Designing a minibinder for the chloroplast ATP synthase delta subunit

The starting design is a small helical protein that lays its third helix across the delta subunit of chloroplast ATP synthase from Guillardia theta. All structures and effects on binding here are computed, not measured, and may be mistaken.

Target sequence: MIAMNNKLAQPYAMAFLEFSLDAKQTLDTTIADLTQIKTILHDSVDLSKTLSNPLLSIKAKKEVIKAIFEPNISKNTLKFLLVLCDRGRSANLSSIIDNTIELAYKKASIEIAYVTTATAFSSNQQEALVEKLKSMTSTEQIKLNITVDKTLIGGFKVQIGSKVIDTSIQGQLRQLASHLGSSAI

Starting binder: MSKKEKIKEYKKLAKKYGYDSVEDYIYNYKYKDYSEEQKEEAVMQYNHLEVAYDLEELDKKDN

Structure prediction before any mutation:
């Protein structure tokens, strides 16, 4: 047995994205389809158990997938799910879907900013953060992934790529002072 | 070699050497003396090949 679940997901994700783009399906449509699949899998324990059940035939699992997803997702995305069943990867579907979404954002040149915050952000605060991050990183599109962590004393932390921005009271003052001082270049 | 031919040869060899899957054949036999990273890469390349082929074949059936 191969002990590389994330690395097993990557080749499936890459092959599907190449296929869907060759078939003229937009990344927007692909991301919407995959997000819908993710939501349905998360919300239905019975579906997840069925797809993980090694006693069910591949044919039975494919019929379940068609019944649930065929009305709701594109034909090309459905083909991907059916191929995953043929490959015996229906138990790993959630992991493969997550990896595919991440790779799709990467191909769309969307950076994901992982925000950990003491208190939830309003829509206006989220928009302001996105605009600030675009300015700081020279990135055209940023999507926020926000987690509330009440153990933070105050402020928030942002990770984007390899960069970490800590906006705790003391870190916030130091980072703003540093960025203002470096704007000459 | 075509994707179909490459996949067929891998399946033939996996069966010949007693493996239930091509991935196990690659990891445990063909690349057994390679680093873990090289084994993982070889398995990833095969998985990409087979999924790409399977998608192409399923798409042809719709035509």
């Amino acid at each position: 047995m191969i002990a590389m679940n994330n690395k097993l997901a990557q080749p499936y994700a890459m092959a599907f994205l190449e296929f869907s783009l060759d078939a003229k399906q937009t990344l927007d449509t692909t991301i919407a389809d995959l997000t819908q699949i993710k939501t349905i899998l998360h919300d239905s324990v019975d579906l997840s158990k069925t797809l993980s059940n090694p006693l069910l035939s591949i044919k039975a699992k494919k019929e379940v997938i068609k019944a649930i997803f065929e009305p709701n997702i594109s034909k090309n995305t459905l083909k991907f799910l059916l191929v995953l069943c043929d490959r015996g990867r229906s138990a790993n579907l959630s992991s493969i879907i997550d990896n595919t979404i991440e790779l799709a954002y990467k191909k769309a040149s969307i950076e994901i900013a992982y925000v950990t915050t003491a208190t939830a952000f309003s829509s206006n605060q989220q928009e302001a953060l996105v605009e600030k991050l675009k300015s700081m990183t020279s990135t055209e599109q940023i999507k926020l992934n926000i987690t509330v962590d009440k153990t933070l004393i105050g402020g928030f932390k942002v990770q984007i790529g390899s960069k970490v921005i800590d906006t705790s009271i003391q870190g916030q003052l130091r980072q703003l002072a540093s960025h203002l001082g470096s704007s000459a270049i | 070699m075509s994707k179909k031919e490459k996949i067929k040869e891998y399946k033939k060899l996996a069966k010949k050497y007693g493996y239930d899957s091509v991935e196990d054949y690659i990891y445990n036999y063909k690349y057994k003396d390679y680093s873990e990273e090289q084994k993982e890469e070889a398995v990833m390349q095969y998985n990409h090949l087979e999924v790409a082929y399977d998608l192409e074949e399923l798409d042809k059936k719709d035509n």

Along that helix, binder Met44, Asn47, His48, Val51 and Leu55 cover a largely nonpolar target surface that includes Pro11, Tyr12, Ala15, Phe16, Phe19 and Val83. Acidic binder residues pair with the target's Lys7, Lys75, Lys79, Arg87 and Arg89. All changes are in the binder, and each mutant is compared with the parent sequence, the best design so far.

What does p.Glu40Trp + p.Asp59Tyr do?

Prediction: It weakens binding. In the parent sequence, Glu40 forms a salt bridge with target Lys7, and Asp59 forms one with target Lys79 while touching Phe19. Both acids become large, neutral aromatics, and the mutant cannot be placed reliably on the target. Either change could be responsible.

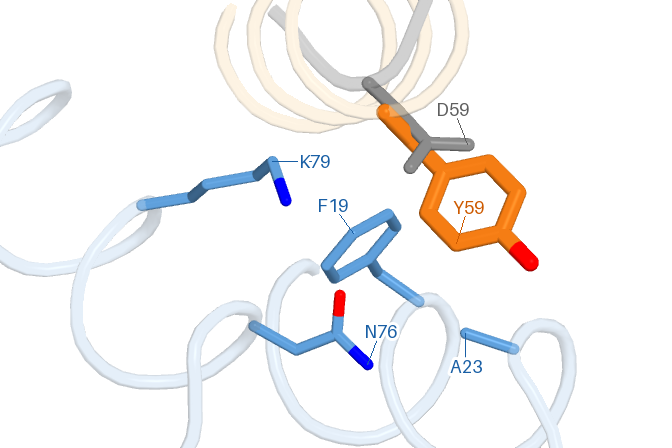
Position 59 in p.Asp59Tyr, with the old side chain gray, the new one orange, and target residues including Phe19 and Lys79 blue. The close-ups each come from a single predicted structure, whose polar contacts are dashed; the discussion ignores those that don't recur across predictions.

How does p.Leu58Tyr + p.Asp59Tyr fare?

Prediction: This mutant is much less likely to bind, by the model. Binder Leu58 and Asp59 both lie against target Lys79. Neighboring tyrosines may crowd that lysine, though no dependable structure emerges to show it.

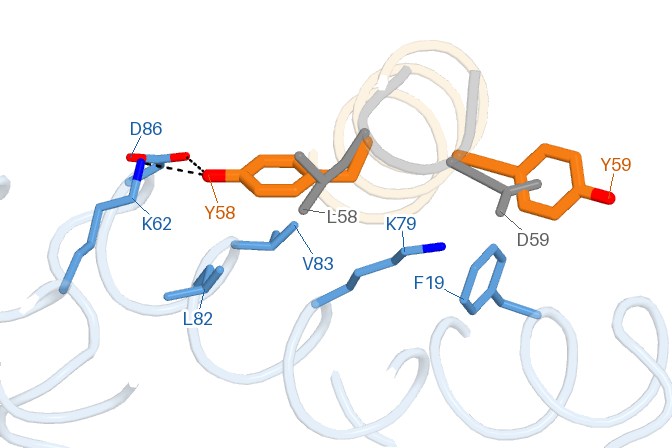
The changes p.Leu58Tyr + p.Asp59Tyr beside target Phe19, Lys79 and Leu82.

What follows from p.Met44Ile + p.Asp59Phe?

Prediction: Binding is expected to weaken greatly. Flexible Met44 rests on target Lys7, Gln10 and Pro11, whereas isoleucine is shorter and branches near the backbone. Position 59 again receives a ring. Either could spoil the fit, and the mutant's placement is uncertain.

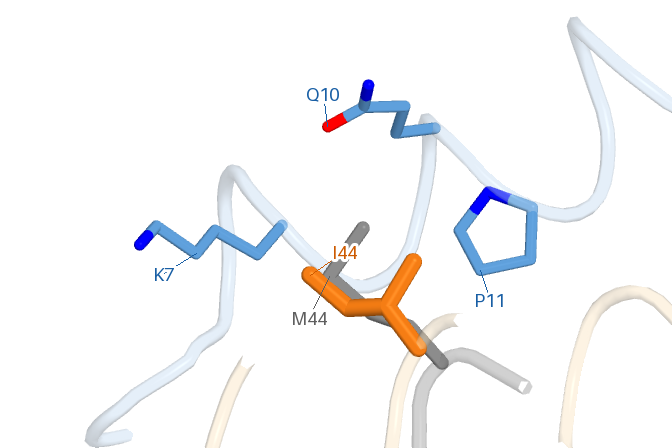
The change p.Met44Ile near target Lys7, Gln10 and Pro11.

What is the effect of p.Glu50Tyr + p.Leu55Ser?

Prediction: The model makes binding far less likely. Binder Leu55 nestles among target Phe16, Phe19, Lys79 and Val83, a greasy pocket that small, polar serine would probably leave unfilled. Tyrosine also removes the charge pairing Glu50 with target Arg87. No clear binding arrangement remains.

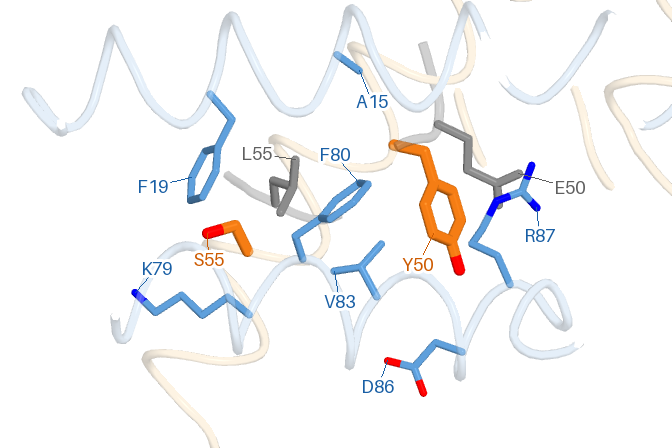
The changes p.Glu50Tyr + p.Leu55Ser with target Phe19, Val83 and Arg87.

How does p.Asp24Glu + p.Leu55Asp compare?

Prediction: It is predicted to weaken binding sharply. Asp24, on the binder's second helix, only grazes target Met1 and keeps its charge as glutamate. The likelier cause is aspartate at 55, since burying a charge among phenylalanines is costly, but the complex is too uncertain to confirm this.

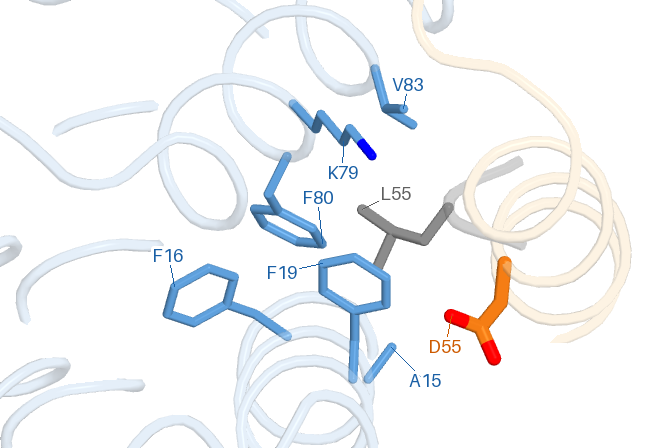
The change p.Leu55Asp among target Phe16, Phe19 and Val83.

What about p.Asp54Ser + p.Leu55Ile?

Prediction: The computed chance of binding falls steeply, with no trustworthy placement. Isoleucine is as greasy as leucine but branches differently, so the pocket may be sensitive to shape. However, serine also shortens binder residue 54, which lay against target Val83.

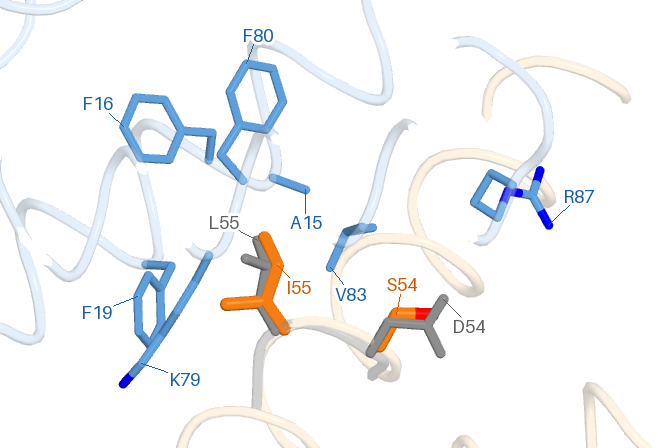
The changes p.Asp54Ser + p.Leu55Ile near target Phe19, Val83 and Arg87.

What happens with p.His48Gly + p.Asp54Pro + p.Leu55Phe?

Prediction: Modelled binding is much weaker. His48 covers target Pro11, Met14 and Ala15 and hydrogen-bonds to Glu18, which glycine cannot do. Glycine and proline also tend to destabilize helices, and phenylalanine may overfill the pocket. Without a settled structure, these explanations cannot be separated.

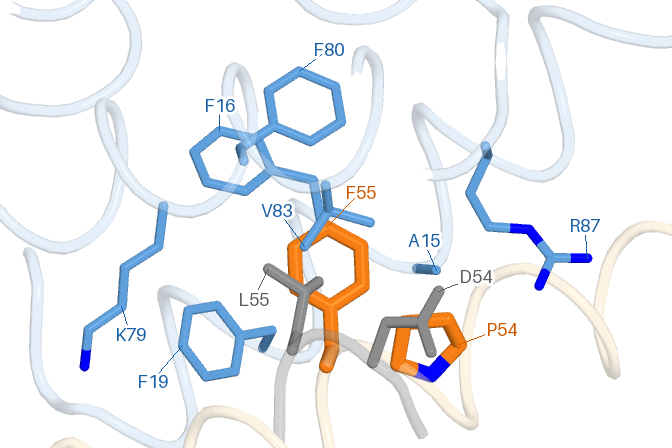
The changes p.Asp54Pro + p.Leu55Phe facing target Phe16, Phe19 and Val83.

Where does p.Leu55Ala + p.Leu58Lys + p.Asp59Leu leave binding?

Prediction: By the model, it becomes much less likely, and the binder finds no definite position. All three original residues touch target Lys79. Alanine probably underfills the pocket, while the other changes put a positive charge beside that lysine and remove a negative one.

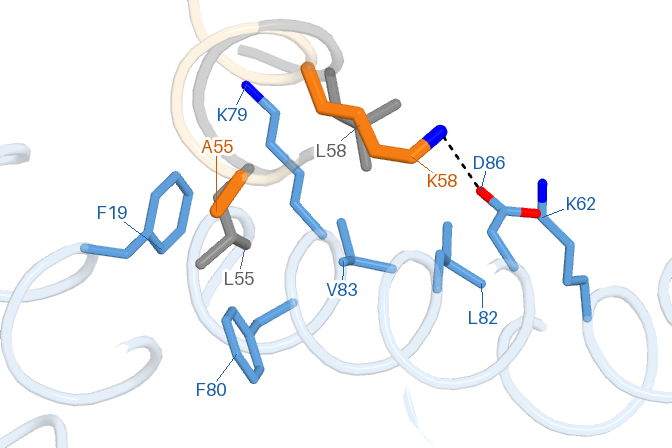
The changes p.Leu55Ala + p.Leu58Lys near target Phe19, Lys79 and Val83.

What does p.Glu40Ile + p.Asn47His do?

Prediction: It is predicted to strengthen binding greatly, and becomes the parent sequence. Asn47 touched target Pro11 and Tyr12 and hydrogen-bonded to Arg87; His47 instead lies against Leu8 and Pro11. Ile40 gives up the salt bridge to target Lys7 and only brushes Met4 and Lys7. Target Arg87 loses its salt bridge with binder Glu23 and gains one with Asp54. The histidine ring may suit the nonpolar patch, or the new pairing may help, but neither change is tested alone.

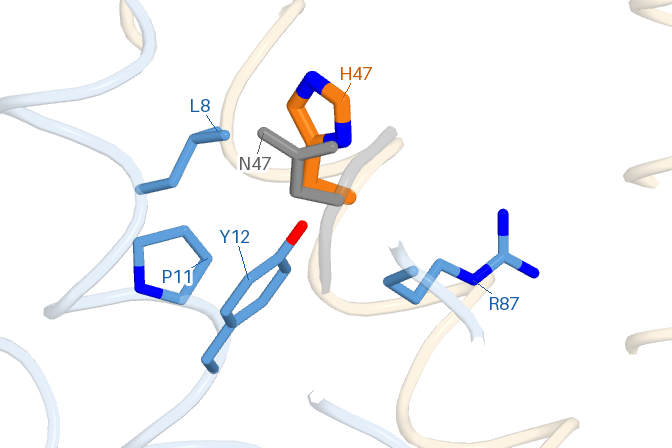
The change p.Asn47His with target Leu8, Pro11, Tyr12 and Arg87.

How does p.Tyr27Phe + p.Leu55Phe fare?

Prediction: Binding is expected to be far weaker, with no reliable complex. Binder Tyr27 has no lasting target contact here and loses only a hydroxyl group. Suspicion therefore falls on position 55, where leucine now also reaches target Phe80 and a rigid ring may not fit.

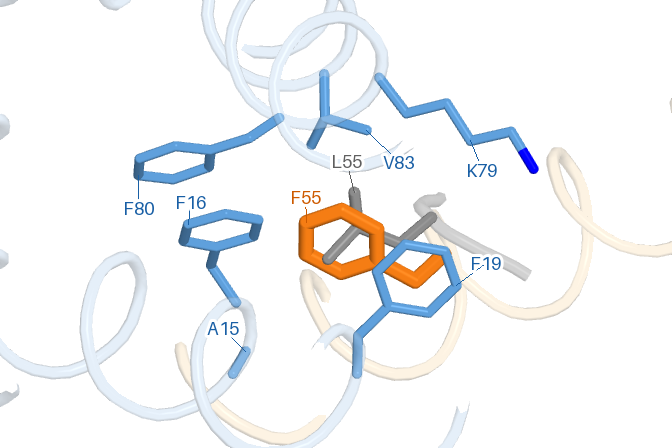
The change p.Leu55Phe among target Phe16, Phe19, Phe80 and Val83.

What follows from p.Met44Phe + p.Asp54Tyr?

Prediction: The mutant is far less likely to bind, by the model. Phe44 touches target Lys7 and Pro11, as methionine did. Tyr54 lies against target Val83 and Arg87 but cannot keep the salt bridge, and binder His48 loses contact with Pro11. Those losses plausibly contribute, although the added bulk at 44 may matter too.

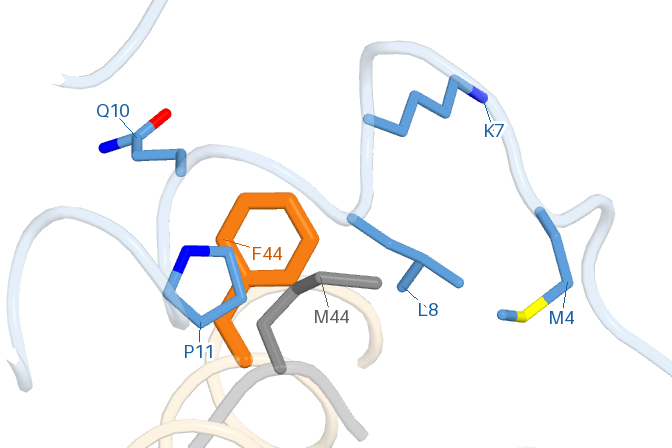
The change p.Met44Phe beside target Lys7, Gln10 and Pro11.

What is the effect of p.His48Gln + p.Glu50Leu?

Prediction: The pair strengthens modelled binding and is carried forward. Gln48 stays against target Pro11 and Ala15, without histidine's Met14 contact or hydrogen bond to Glu18. Leu50 still touches target Arg87 but forms no salt bridge, and binder Met44 gains contact with Met4. Leucine may suit the arginine's hydrocarbon stem while Asp54 satisfies its charge, though the contacts do not clearly explain the gain.

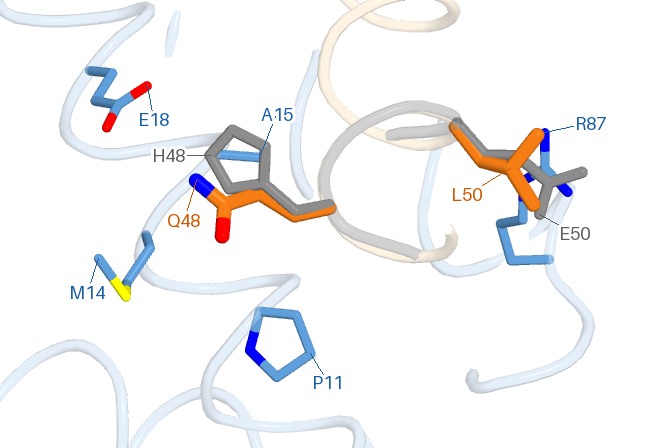
The changes p.His48Gln + p.Glu50Leu with target Pro11, Ala15, Glu18 and Arg87.

What happens with p.Glu23Asp + p.Tyr34Lys + p.Asp59Ala?

Prediction: The model rates this mutant more likely to bind, making it the parent sequence. Ala59 touches target Phe19 and Lys79 without a salt bridge, suggesting that bulk, more than lost charge, troubled earlier replacements there. Asp23 newly skims target Ile2 and Met4, while loop residue 34 has no stable contact before or after. Binder Asp24 now meets target Met1 and hydrogen-bonds to the Ile2 backbone, and Met44 shifts from Met4, Lys7 and Leu8 to Gln10. Credit cannot be assigned to one change.

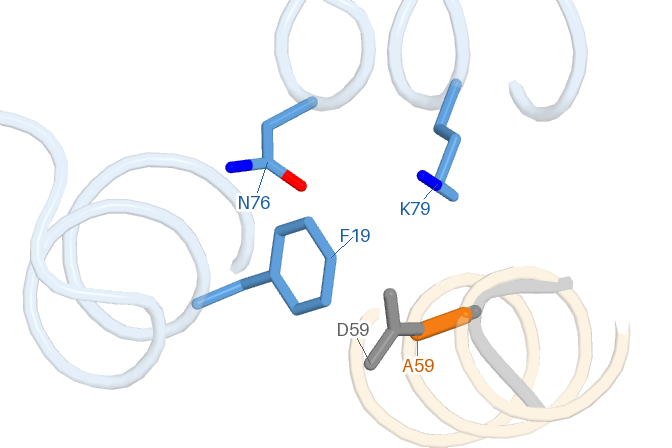
The change p.Asp59Ala near target Phe19, Asn76 and Lys79.

How does p.Ala52Leu + p.Asp62Trp compare?

Prediction: It is predicted to weaken binding. Ala52 hardly reached target Ala15, whereas leucine meets Glu18 and Phe19. Trp62 spreads over target Leu78, Lys79 and Leu82 but gives up the Lys79 salt bridge. Binder His47 gains contact with Pro11, yet Ile40 leaves Lys7 and Glu56 approaches the like-charged target Asp22. The electrostatic costs may outweigh the extra packing.

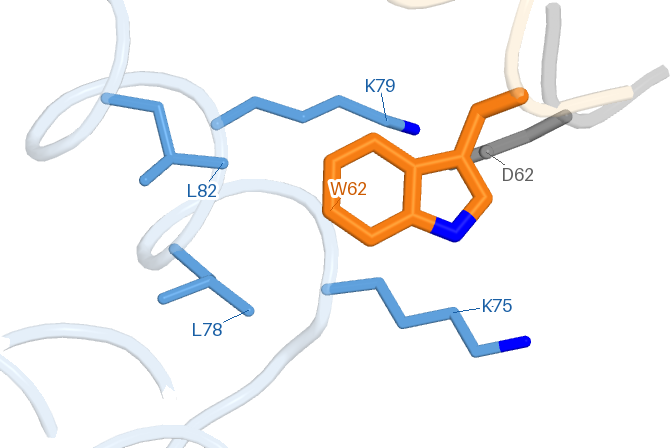
The change p.Asp62Trp beside target Leu78, Lys79 and Leu82.

What about p.Asp24Arg + p.Met44Thr + p.Glu56Tyr?

Prediction: A large drop in binding is expected, and the binder's position becomes uncertain. Arginine cannot accept a hydrogen bond from the target's Ile2 backbone as aspartate can, and threonine may be too short to replace Met44 against Gln10 and Pro11. Binder Glu56 had only marginal contact with target Phe19.

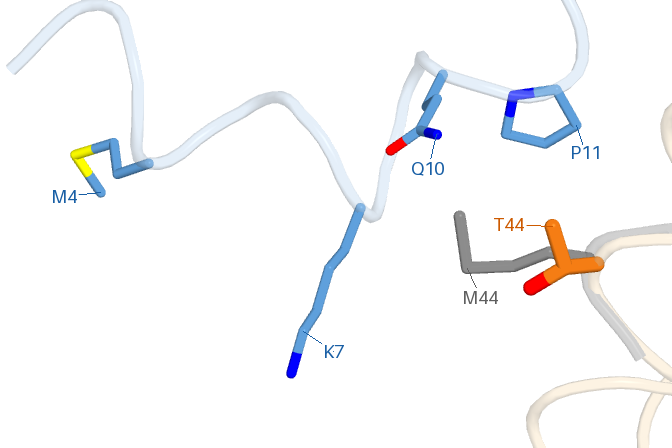
The change p.Met44Thr near target Gln10 and Pro11.

What does p.Asp54Gln + p.Glu56Tyr do?

Prediction: The mutant is less likely to bind, by the model. Tyr56 settles against target Phe19 and hydrogen-bonds to Asp22. Gln54 keeps the contact with target Val83, but the Arg87 salt bridge becomes a neutral hydrogen bond. As with tyrosine at 54, losing the charge is a plausible cause.

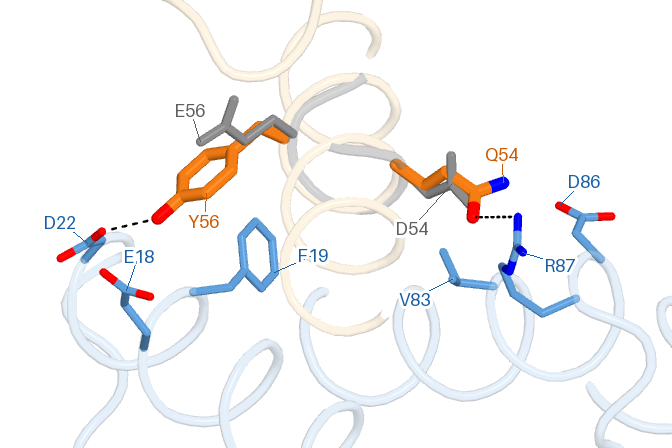
The changes p.Asp54Gln + p.Glu56Tyr with target Phe19, Asp22, Val83 and Arg87.

What follows from p.Val43Ile + p.Met44Glu?

Prediction: Computed binding weakens. Val43 touched target Ile2 and Met4, but isoleucine keeps only Met4. Glu44 retains target Pro11 and loses Gln10. Packing thins at both positions, and a charged group probably suits the proline ring less well than methionine does.

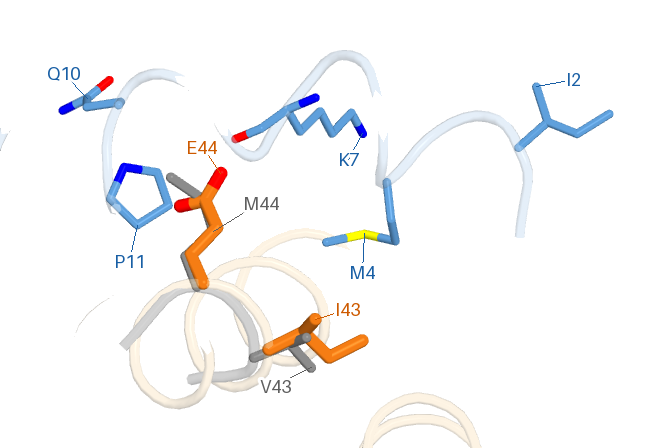
The changes p.Val43Ile + p.Met44Glu near target Ile2, Met4, Gln10 and Pro11.

How does p.Asp24Phe + p.Leu50Tyr + p.Leu58Asp fare?

Prediction: It is predicted to weaken binding severely, leaving no dependable complex. Phenylalanine cannot make Asp24's hydrogen bond to target Ile2, and tyrosine adds bulk where Leu50 meets target Arg87. Aspartate could attract target Lys79, but sacrifices Leu58's nonpolar contact with Lys79 and Leu82. Any of these may contribute.

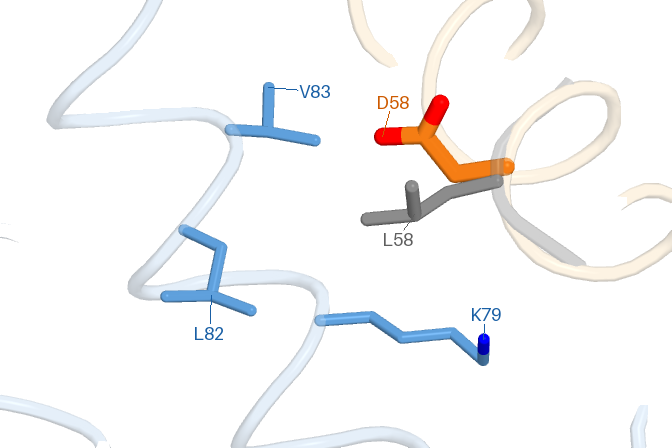
The change p.Leu58Asp beside target Lys79, Leu82 and Val83.

The best design overall carries p.Glu23Asp + p.Tyr34Lys + p.Glu40Ile + p.Asn47His + p.His48Gln + p.Glu50Leu + p.Asp59Ala. Its interface is modelled with confidence, and it is predicted to be far more likely to bind than the start.

Final binder: MSKKEKIKEYKKLAKKYGYDSVDDYIYNYKYKDKSEEQKIEAVMQYHQLLVAYDLEELAKKDN

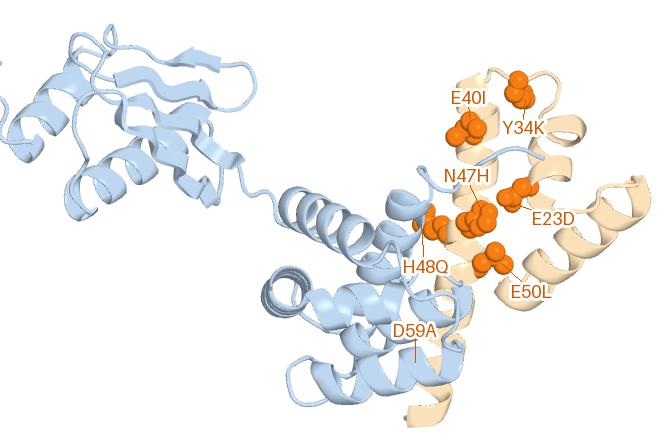
The whole final complex, with the target pale blue, the binder pale orange, and side chains that differ from the start as orange spheres.

Since changes always came in groups, lessons about single positions are inferences. The predictions favor a nonpolar core on the binder's third helix: Leu55 among target Phe16, Phe19, Phe80 and Val83, Val51 over Tyr12 and Ala15, Leu58 against Lys79 and Leu82, and Met44 on Gln10 and Pro11. Every mutant replacing Leu55, Leu58 or Met44 fares worse.

Around that core, they favor His47 against target Leu8, Gln48 over Pro11 and Ala15, Leu50 beside Arg87, and a small residue at 59. Binder Tyr27, Ile40 and Val43 cover the target's N-terminal stretch, where Asp24 hydrogen-bonds to the backbone. Acids at 54 and 62 appear worth keeping for target Arg87 and Lys79, whereas the salt bridges from 40, 50 and 59 seem dispensable. The predictions argue against changing the size, shape or polarity of residue 55, putting helix breakers in the contact helix, and adding large aromatics at 50, 54, 58 or 59.